Designing a minibinder for a DUF2147 protein

How does a small protein grip a surface where greasy side chains lie among charged and polar ones? Covering hydrocarbon is favorable, but stripping water from a polar group is costly unless it finds a new partner. That is the problem posed by the strands and loops of our target, a DUF2147 domain-containing protein from Bacteroidota.

Target sequence: MKNLFLSFALLLIASFTYAQEIKGKWLTDDGEAIVEIYQSGDKFNGKIVWLKDANDAQGKPLTDQENPDKSKRSKPLIGLLMLTDFKQNNGKWEGGKIYDPSEGKTYKCTMWLENGKLKVRGYVGMFYQTQTWTRK

Starting binder, 72 residues: QFDVKKFIKKSYLKFLKKMKKKKKKGYYPFNPELMIMAFIQEEFEKLKPDNEELKKKFEEDMKEFEEFMKKQ

The predicted pose of the binder on its target:
Amino acid sequence: MKNLFLSFALLLIASFTYAQEIKGKWLTDDGEAIVEIYQSGDKFNGKIVWLKDANDAQGKPLTDQENPDKSKRSKPLIGLLMLTDFKQNNGKWEGGKIYDPSEGKTYKCTMWLENGKLKVRGYVGMFYQTQTWTRK
Amino acid sequence: QFDVKKFIKKSYLKFLKKMKKKKKKGYYPFNPELMIMAFIQEEFEKLKPDNEELKKKFEEDMKEFEEFMKKQ
């Protein structure tokens, strides 16, 4: 005898748990930043919530001074939107971008989970490099 | 005539100088290996290359450089 209600409930629980696995705080590969991933509708975004070295030599917060948009250059790096527009597709978060404020550059990006760690792959054309972030 | 590998090395060294200044200001690249590749690609495009053999050689040598730069 097959319990359809129990099978359906297990599928719902698994789907919910899987979607929440990338939400939360992640320490970058080099330990210099924590990025918090959150969901807005069908999109996943991420913001810098901590920096190991958050201030300049004068004790003022580091700002987005390399941003190509001059009107954004005075904004602090903490709180800055770093990950944008990722959509979940079969165990990957795709179609998104990662912004690196050290150069003011944005890269196409794909993310996925391996052994509880977040793989963050940035692209330049056909070339790519993958970082591993750890949950905090 | 044009030495693509020498160009890549020269561009890489130029990038390292640039990043040393940024790090002194407290700015650390998220993915320095990816940034190096982006910088070299941008430097190559500044030459406005119009020779398909040159472009193909660049892609081949950049694939070699990519493998060198990849994390395990």
């Amino acid at each position: 005898m097959k319990n359809l209600f129990l099978s359906f409930a297990l599928l719902l629980i698994a789907s919910f748990t899987y979607a929440q696995e990338i939400k939360g705080k992640w320490l970058t590969d080099d330990g210099e930043a924590i990025v918090e991933i959150y969901q807005s509708g069908d999109k996943f975004n991420g913001k810098i919530v901590w920096l190991k070295d958050a201030n300049d030599a004068q004790g003022k917060p580091l700002t987005d001074q390399e941003n190509p948009d001059k009107s954004k250059r005075s904004k602090p790096l903490i709180g800055l939107l770093m990950l944008t527009d990722f959509k979940q597709n079969n165990g990957k978060w795709e179609g998104g971008k990662i912004y690196d404020p050290s150069e003011g550059k944005t890269y196409k990006c794909t993310m996925w989970l391996e052994n509880g760690k977040l793989k963050v792959r940035g692209y330049v054309g056909m070339f790519y490099q993958t970082q591993t972030w750890t949950r905090k | 005539q044009f030495d693509v590998k020498k160009f890549i090395k020269k561009s890489y060294l130029k990038f390292l100088k640039k990043m040393k200044k940024k790090k002194k200001k407290g700015y650390y690249p998220f993915n320095p290996e990816l940034m190096i590749m982006a910088f070299i690609q941008e430097e190559f495009e500044k030459l406005k290359p119009d020779n398909e053999e040159l472009k193909k050689k660049f892609e081949e040598d950049m694939k070699e450089f990519e493998e060198f730069m990849k994390k395990q």

The binder meets the target with three helices and the loop between helices 1 and 2. Every structure and binding change here is computed, not measured. Each step makes one or more swaps in the running best binder and is judged against it.

What happens if we change leucine 34 to histidine? The leucine, on helix 2, lies against the target's Tyr107, Gly122, Tyr123, Val124, Tyr128 and Gln129.

Result: The swap is predicted to be strongly deleterious and is dropped. No reliable bound arrangement emerges, probably because this largely nonpolar patch cannot repay the cost of burying histidine's polar ring.

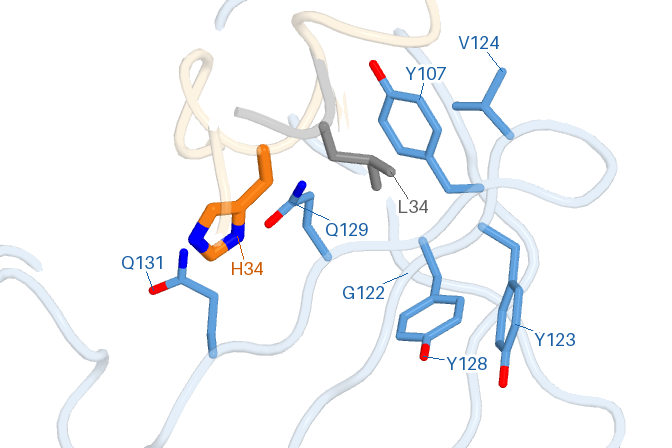
Leucine 34 (gray) to histidine (orange), overlaid on the earlier pose, with target residues including Tyr107, Val124 and Tyr128 in blue. Throughout, dashed lines are the polar contacts of just the one model drawn; the discussion ignores those that don't recur across predictions.

What about its neighbor, changing methionine 35 to leucine? The methionine rests on the target's Asp100 and Glu103.

Result: This comes out behind in the prediction, so methionine stays. Leucine touches Glu103 but loses Asp100, and the binder shifts. A flexible, unbranched chain may fit this spot better.

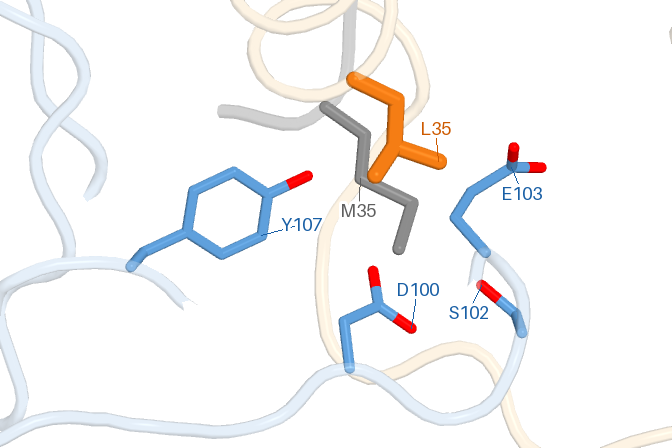
Methionine 35 to leucine, beside the target's Asp100, Ser102, Glu103 and Tyr107.

Suppose we change methionine 35 to phenylalanine and lysine 63 to asparagine? The methionine spans the target's Asp100 and Glu103, while the lysine, on helix 3, touches its Phe127.

Result: The pair underperforms badly in silico and is discarded. The binder cannot be placed with confidence. A rigid ring at 35 may fit poorly, but either swap could be responsible.

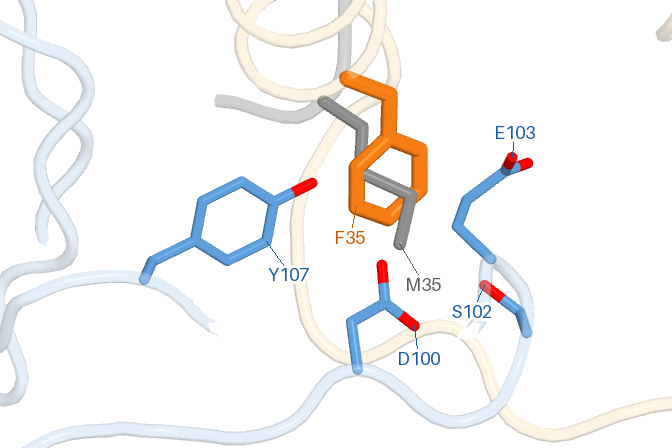
Methionine 35 to phenylalanine, with the target's Asp100, Glu103 and Tyr107.

How do glutamate 42 to alanine and lysine 63 to leucine fare together? The glutamate, on helix 2, forms a salt bridge with the target's Lys105, and the binder's lysine leans on target Phe127.

Result: By the model, this variant is far less likely to bind, and neither swap stays. Its placement is uncertain. Alanine cannot form the salt bridge, which is a plausible cause, though not an isolated one.

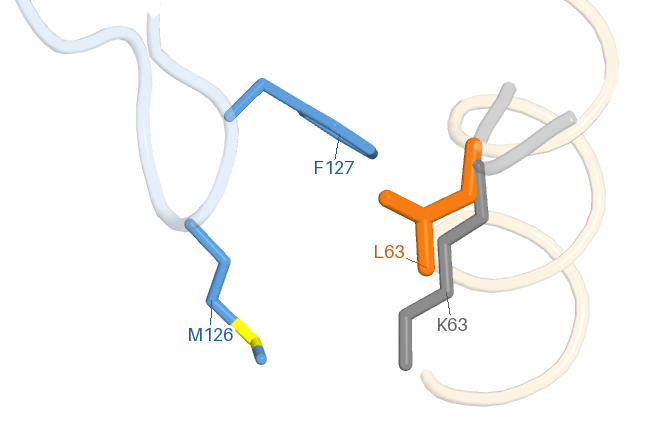
Lysine 63 to leucine, near the target's Met126 and Phe127.

What if we change tyrosine 28 to lysine? This loop tyrosine lies against the target's Glu32.

Result: The swap is expected to help and enters the running best. Lysine forms salt bridges with the target's Glu32 and Asp53, so charge pairing likely explains the gain. The binder's Phe30 also trades some of its contacts.

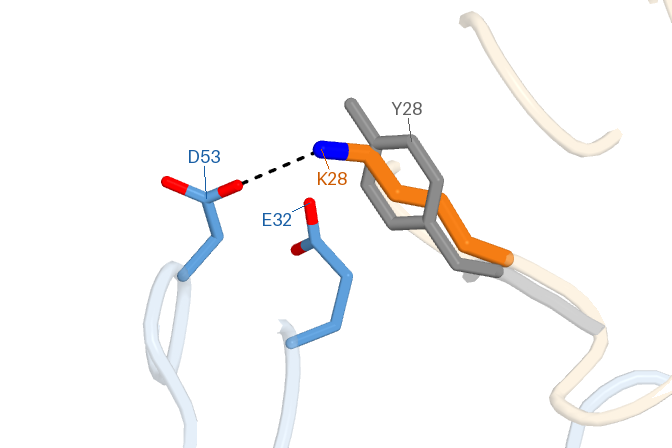
Tyrosine 28 to lysine, with the target's Glu32 and Asp53.

What comes of changing asparagine 31 to threonine, leucine 34 to phenylalanine, methionine 37 to leucine and glutamine 41 to threonine? The loop asparagine hydrogen-bonds to the backbone of target Gln129 and touches Gln131. On helix 2, the leucine occupies the patch around target Tyr107, the methionine meets Phe127 and Gln129, and the glutamine meets Val124.

Result: The set comes out ahead in the prediction, and all four carry forward. Thr31 hydrogen-bonds to target Gln129 through both backbone and side chain. Phe34 keeps leucine's partners, perhaps filling the patch more fully, while Leu37 and Thr41 touch target Phe127 and Val124, respectively. The binder also shifts, bringing its Tyr27 onto the target's Glu32, Ala33 and Ile48. No single swap can claim the credit.

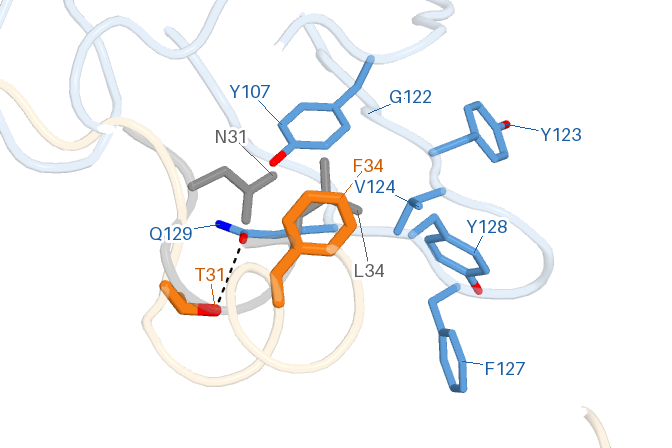
Leucine 34 to phenylalanine and asparagine 31 to threonine, with the target's Tyr107, Val124, Tyr128 and Gln129.

How does the loop respond to phenylalanine 30 to valine? The ring contacts the target's Ile98, Asp100, Tyr107, Gly122 and Gln129.

Result: This is expected to hurt greatly, so phenylalanine remains. Valine only grazes the surface, apparently too short to fill the ring's space, and the binder's Lys18 loses its salt bridge to target Glu103.

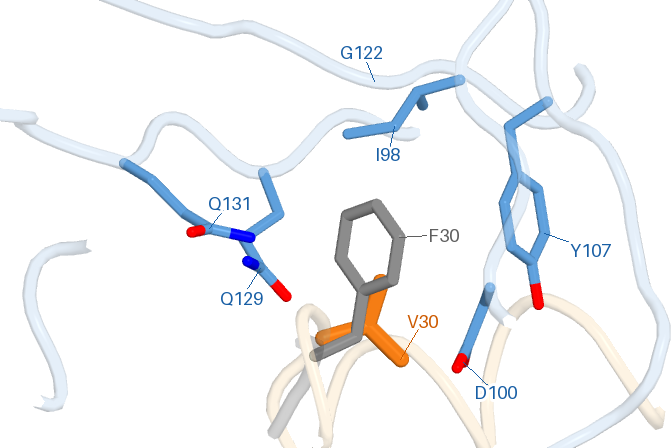
Phenylalanine 30 to valine, among the target's Ile98, Asp100, Tyr107 and Gln129.

What about lysine 22 to methionine, threonine 31 to isoleucine, glutamate 42 to arginine and glutamate 59 to lysine? On the target, the loop lysine pairs with Glu66 and Glu103 and bonds to Ser102's backbone, and the threonine bonds to Gln129. Binder Glu42 pairs with target Lys105, and Glu59, on helix 3, touches target Met126.

Result: The combination falls far behind in the prediction and is set aside. Met22 loses the salt bridges, and Ile31 leaves target Gln129 as the binder moves. Arg42 pairs with target Glu103 but sits near the positive Lys105. Disrupted polar pairing is a likely cause.

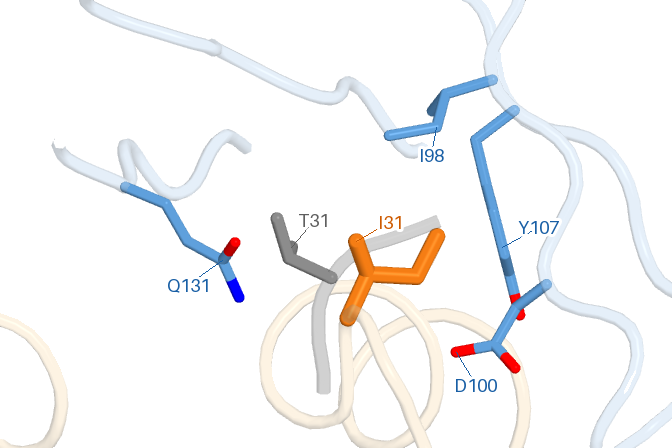
Threonine 31 to isoleucine, with the old binder overlaid on the new pose, near the target's Asp100, Tyr107 and Gln131.

What follows from alanine 38 to valine with lysine 63 to leucine? The alanine, on helix 2, sits against the target's Tyr107 and Val124, and the lysine now touches its Met126.

Result: The pair is predicted to be highly deleterious and is not kept. Val38 retains alanine's partners and Leu63 touches target Met126 and Phe127, but the binder's Phe34 loses target Tyr107 and Gly122. Valine's extra bulk may prop the helix away from the surface.

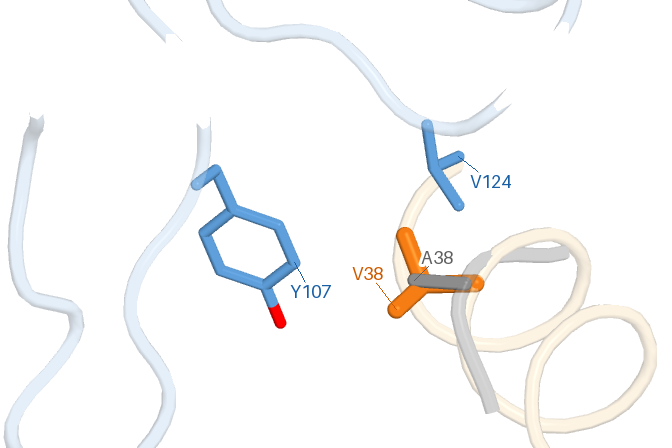
Alanine 38 to valine, against the target's Tyr107 and Val124.

Suppose we combine lysine 25 to arginine, tyrosine 27 to histidine, threonine 31 to isoleucine and glutamate 42 to aspartate? On the target, the loop lysine touches Asp56, and the tyrosine covers Glu32, Ala33, Ile48, Leu51 and Met82. The threonine bonds to Gln129 and the glutamate pairs with Lys105.

Result: Binding becomes much less likely, by the model, and the running best stands. There is no dependable complex to inspect. A more polar ring at 27, a lost hydroxyl at 31 and a shorter acid at 42 could each contribute.

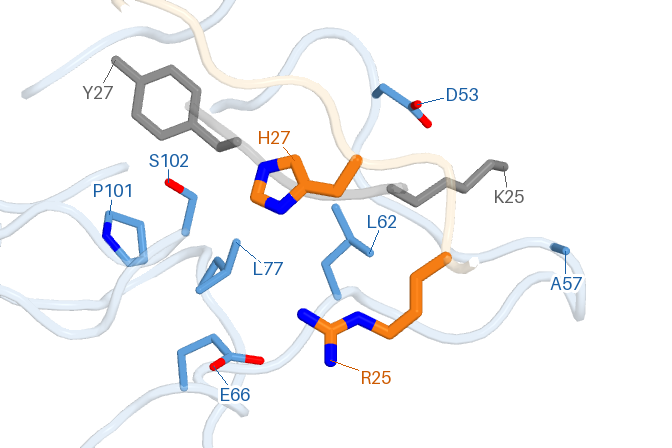
Tyrosine 27 to histidine and lysine 25 to arginine, overlaid on the earlier pose, with the target's Asp53, Leu62, Leu77 and Pro101.

What if we change methionine 19 to glutamine and return lysine 28 to tyrosine? The methionine, on helix 1, just brushes the target's Glu103. The lysine now rests on target Ser102.

Result: The pair outperforms in silico and gives a new running best. Gln19 hydrogen-bonds to target Glu103 and Tyr28 keeps the Ser102 contact, although binder Lys22 loses its salt bridge to target Glu66. The new bond may supply the gain, but it is not tested alone. Lys28 has already lost its salt bridges in this pose, so giving it up probably costs little.

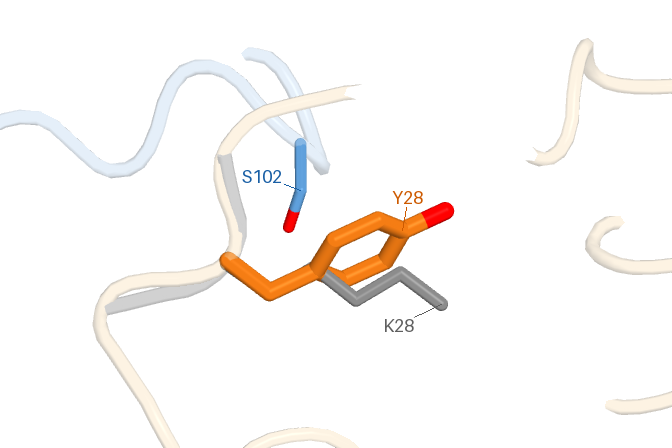
Lysine 28 to tyrosine, beside the target's Ser102.

What does lysine 63 to leucine do by itself? The lysine lies against the target's Met126.

Result: It is predicted to be neutral, and lysine stays. Leucine makes the same contact. This suggests that its earlier companions, alanine at 42 and valine at 38, account for those losses, though the surrounding sequence differs.

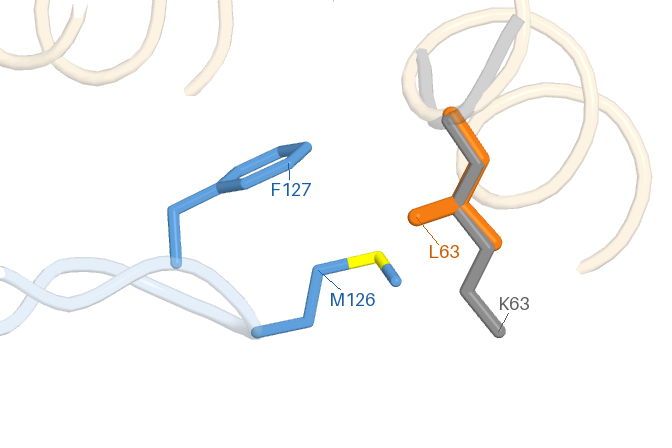
Lysine 63 to leucine, with the target's Met126 and Phe127.

How about tyrosine 27 to valine, tyrosine 28 to leucine, phenylalanine 30 to isoleucine and threonine 41 to tyrosine? In that order, the old residues touch the target's patch around Ile48 and Met82, its Ser102, its patch around Ile98 and Tyr107, and its Val124.

Result: The set is expected to hurt and is left behind. Val27 and Ile30 cover less than the rings they replace. Leu28 moves onto target Met82, Ile98 and Asp100, and Tyr41 adds target Gly125 and Phe127, which may partly offset the lost packing.

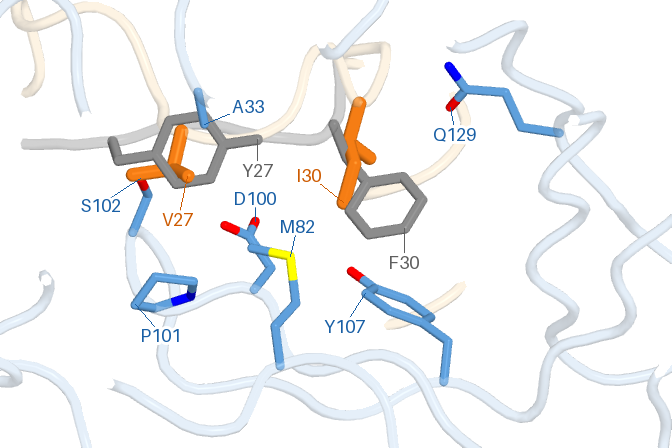
Tyrosine 27 to valine and phenylalanine 30 to isoleucine, with the target's Met82, Asp100, Pro101 and Tyr107.

Where do threonine 41 to isoleucine and glutamate 66 to lysine take us? The threonine touches the target's Val124, and the glutamate, on binder helix 3, touches its Phe127.

Result: The prediction comes out about level, so neither is adopted. Ile41 adds a contact with target Phe127, and Lys66 keeps one. Both positions seem tolerant of different chemistry.

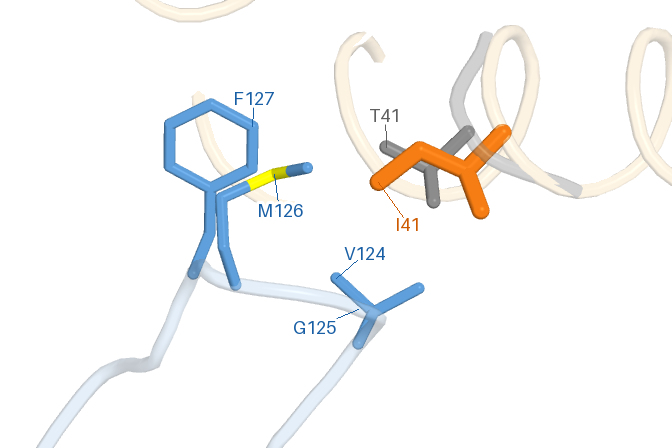
Threonine 41 to isoleucine, near the target's Val124 and Phe127.

What happens on helix 1 with phenylalanine 15 to leucine? The ring makes only glancing contact with the target's Glu103.

Result: The swap underperforms in silico and is dropped. Leucine has no lasting target contact, and the binder's Gln19 and Lys22 lose their hydrogen bonds to target Glu103 and Ser102. The ring may help position those neighbors.

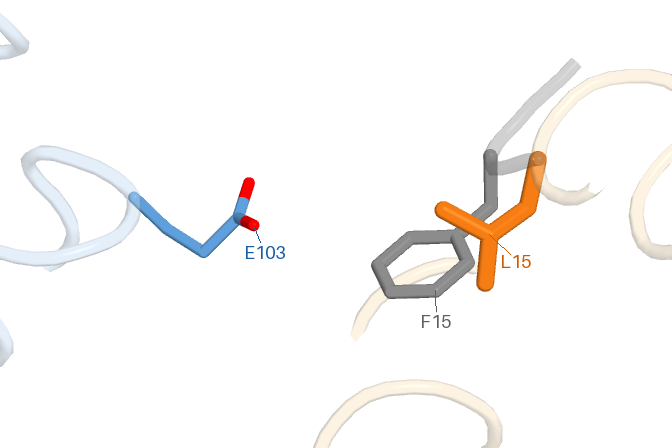
Phenylalanine 15 to leucine, with the target's Glu103.

What of tyrosine 27 to phenylalanine with glutamate 59 to arginine? The tyrosine covers the target's Glu32, Ala33, Ile48, Leu51, Met82 and Pro101, and the glutamate touches its Met126.

Result: Little change is expected, and the running best holds. Both new residues keep the same partners, suggesting that the ring at 27 matters more than its hydroxyl.

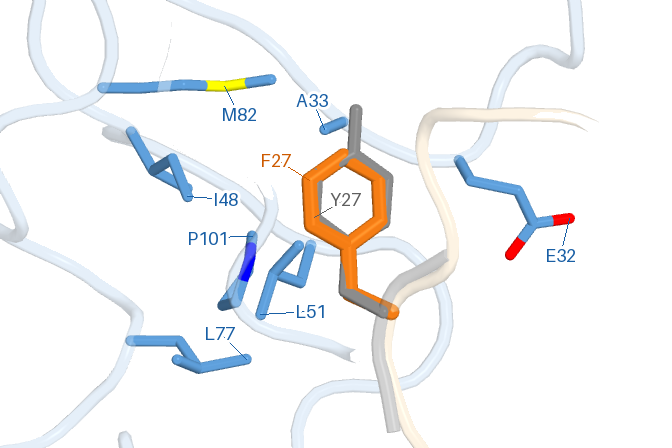
Tyrosine 27 to phenylalanine, among the target's Ala33, Ile48, Leu51 and Met82.

How does alanine 38 to phenylalanine fare? The alanine's methyl group faces the target's Tyr107 and Val124.

Result: The prediction puts this far behind, so alanine stays. The ring keeps both partners and adds target Lys105, while binder Thr31 loses its packing against target Gln129. These contacts hardly explain so large a loss, but crowding would fit both this and the valine result.

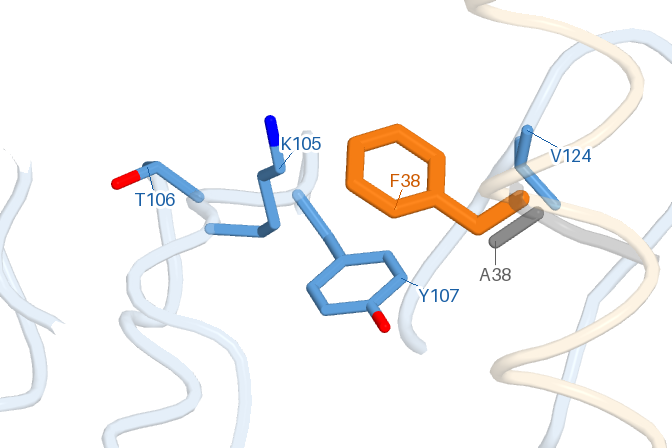
Alanine 38 to phenylalanine, beside the target's Lys105, Tyr107 and Val124.

What if we make only the swap of glutamate 59 to lysine? The glutamate rests on the target's Met126.

Result: By the model, binding is about as likely as before, and glutamate is retained. Lysine touches the same uncharged partner, which probably explains the indifference to charge.

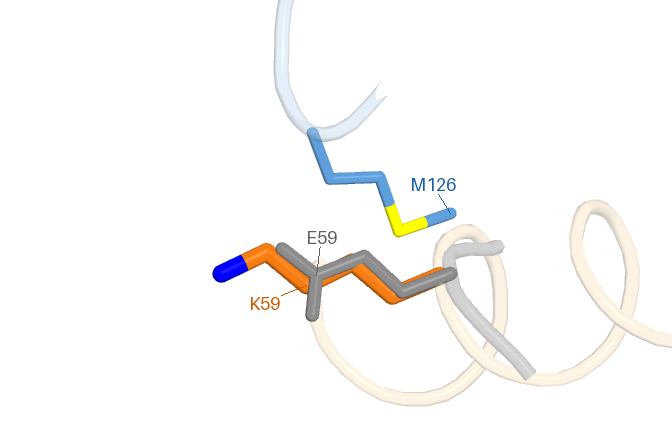
Glutamate 59 to lysine, next to the target's Met126.

Suppose we change phenylalanine 34 to isoleucine and threonine 41 to glutamate? The ring lies on the target's Tyr107, Gly122, Tyr123, Val124, Tyr128 and Gln129, and the threonine on its Val124.

Result: The pair is expected to hurt severely and is rejected. Ile34 reaches only target Val124, Phe127 and Tyr128, while Glu41 touches target Gly125 and bonds to Met126's backbone. Binder Ala38 also loses target Tyr107. Isoleucine branches near the backbone and may fit less deeply than leucine or phenylalanine, though the new charge could share the blame.

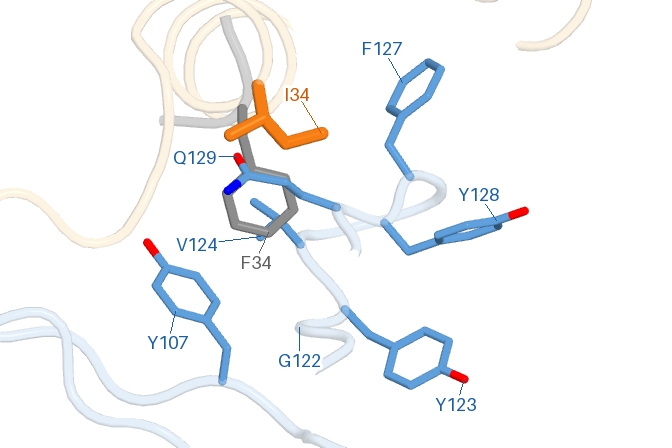
Phenylalanine 34 to isoleucine, with the target's Tyr107, Val124, Phe127 and Tyr128.

The best design overall comes out far ahead of the start in the prediction, with a confidently modelled interface. It carries Gln19, Thr31, Phe34, Leu37 and Thr41, with tyrosine restored at 28.

Final binder: QFDVKKFIKKSYLKFLKKQKKKKKKGYYPFTPEFMILAFITEEFEKLKPDNEELKKKFEEDMKEFEEFMKKQ

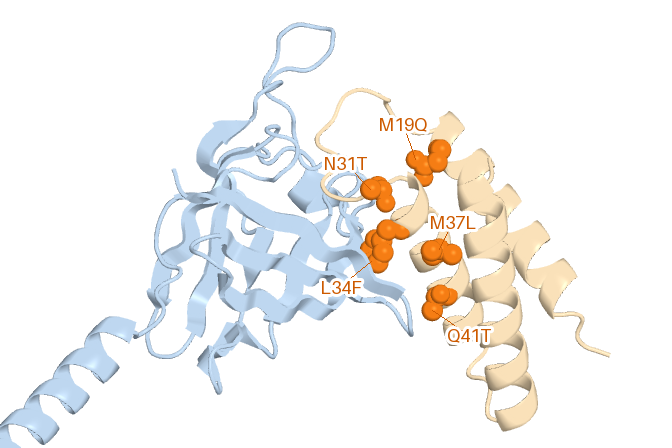
The final complex, with the target pale blue, the binder pale orange and side chains that differ from the start as orange spheres.

So what does this target want? The predictions favor aromatic rings at binder positions 27, 30 and 34, covering the target around Ile48, Ile98 and Tyr107, respectively. Tyrosine or phenylalanine serves at 27, and leucine is workable at 34. Position 38 favors a small alanine, 35 a flexible methionine, and 15 a phenylalanine that seems to act indirectly.

Around this core, the predictions favor matched polar partners, although the evidence comes from grouped swaps: binder Gln19 and Lys22 with target Glu103, Thr31 with target Gln129, and Glu42 with target Lys105. Binder positions 59, 63 and 66 appear more forgiving. The things to avoid are histidine or probably isoleucine at 34, smaller side chains at 30, added bulk at 38, and swaps that break those polar pairs.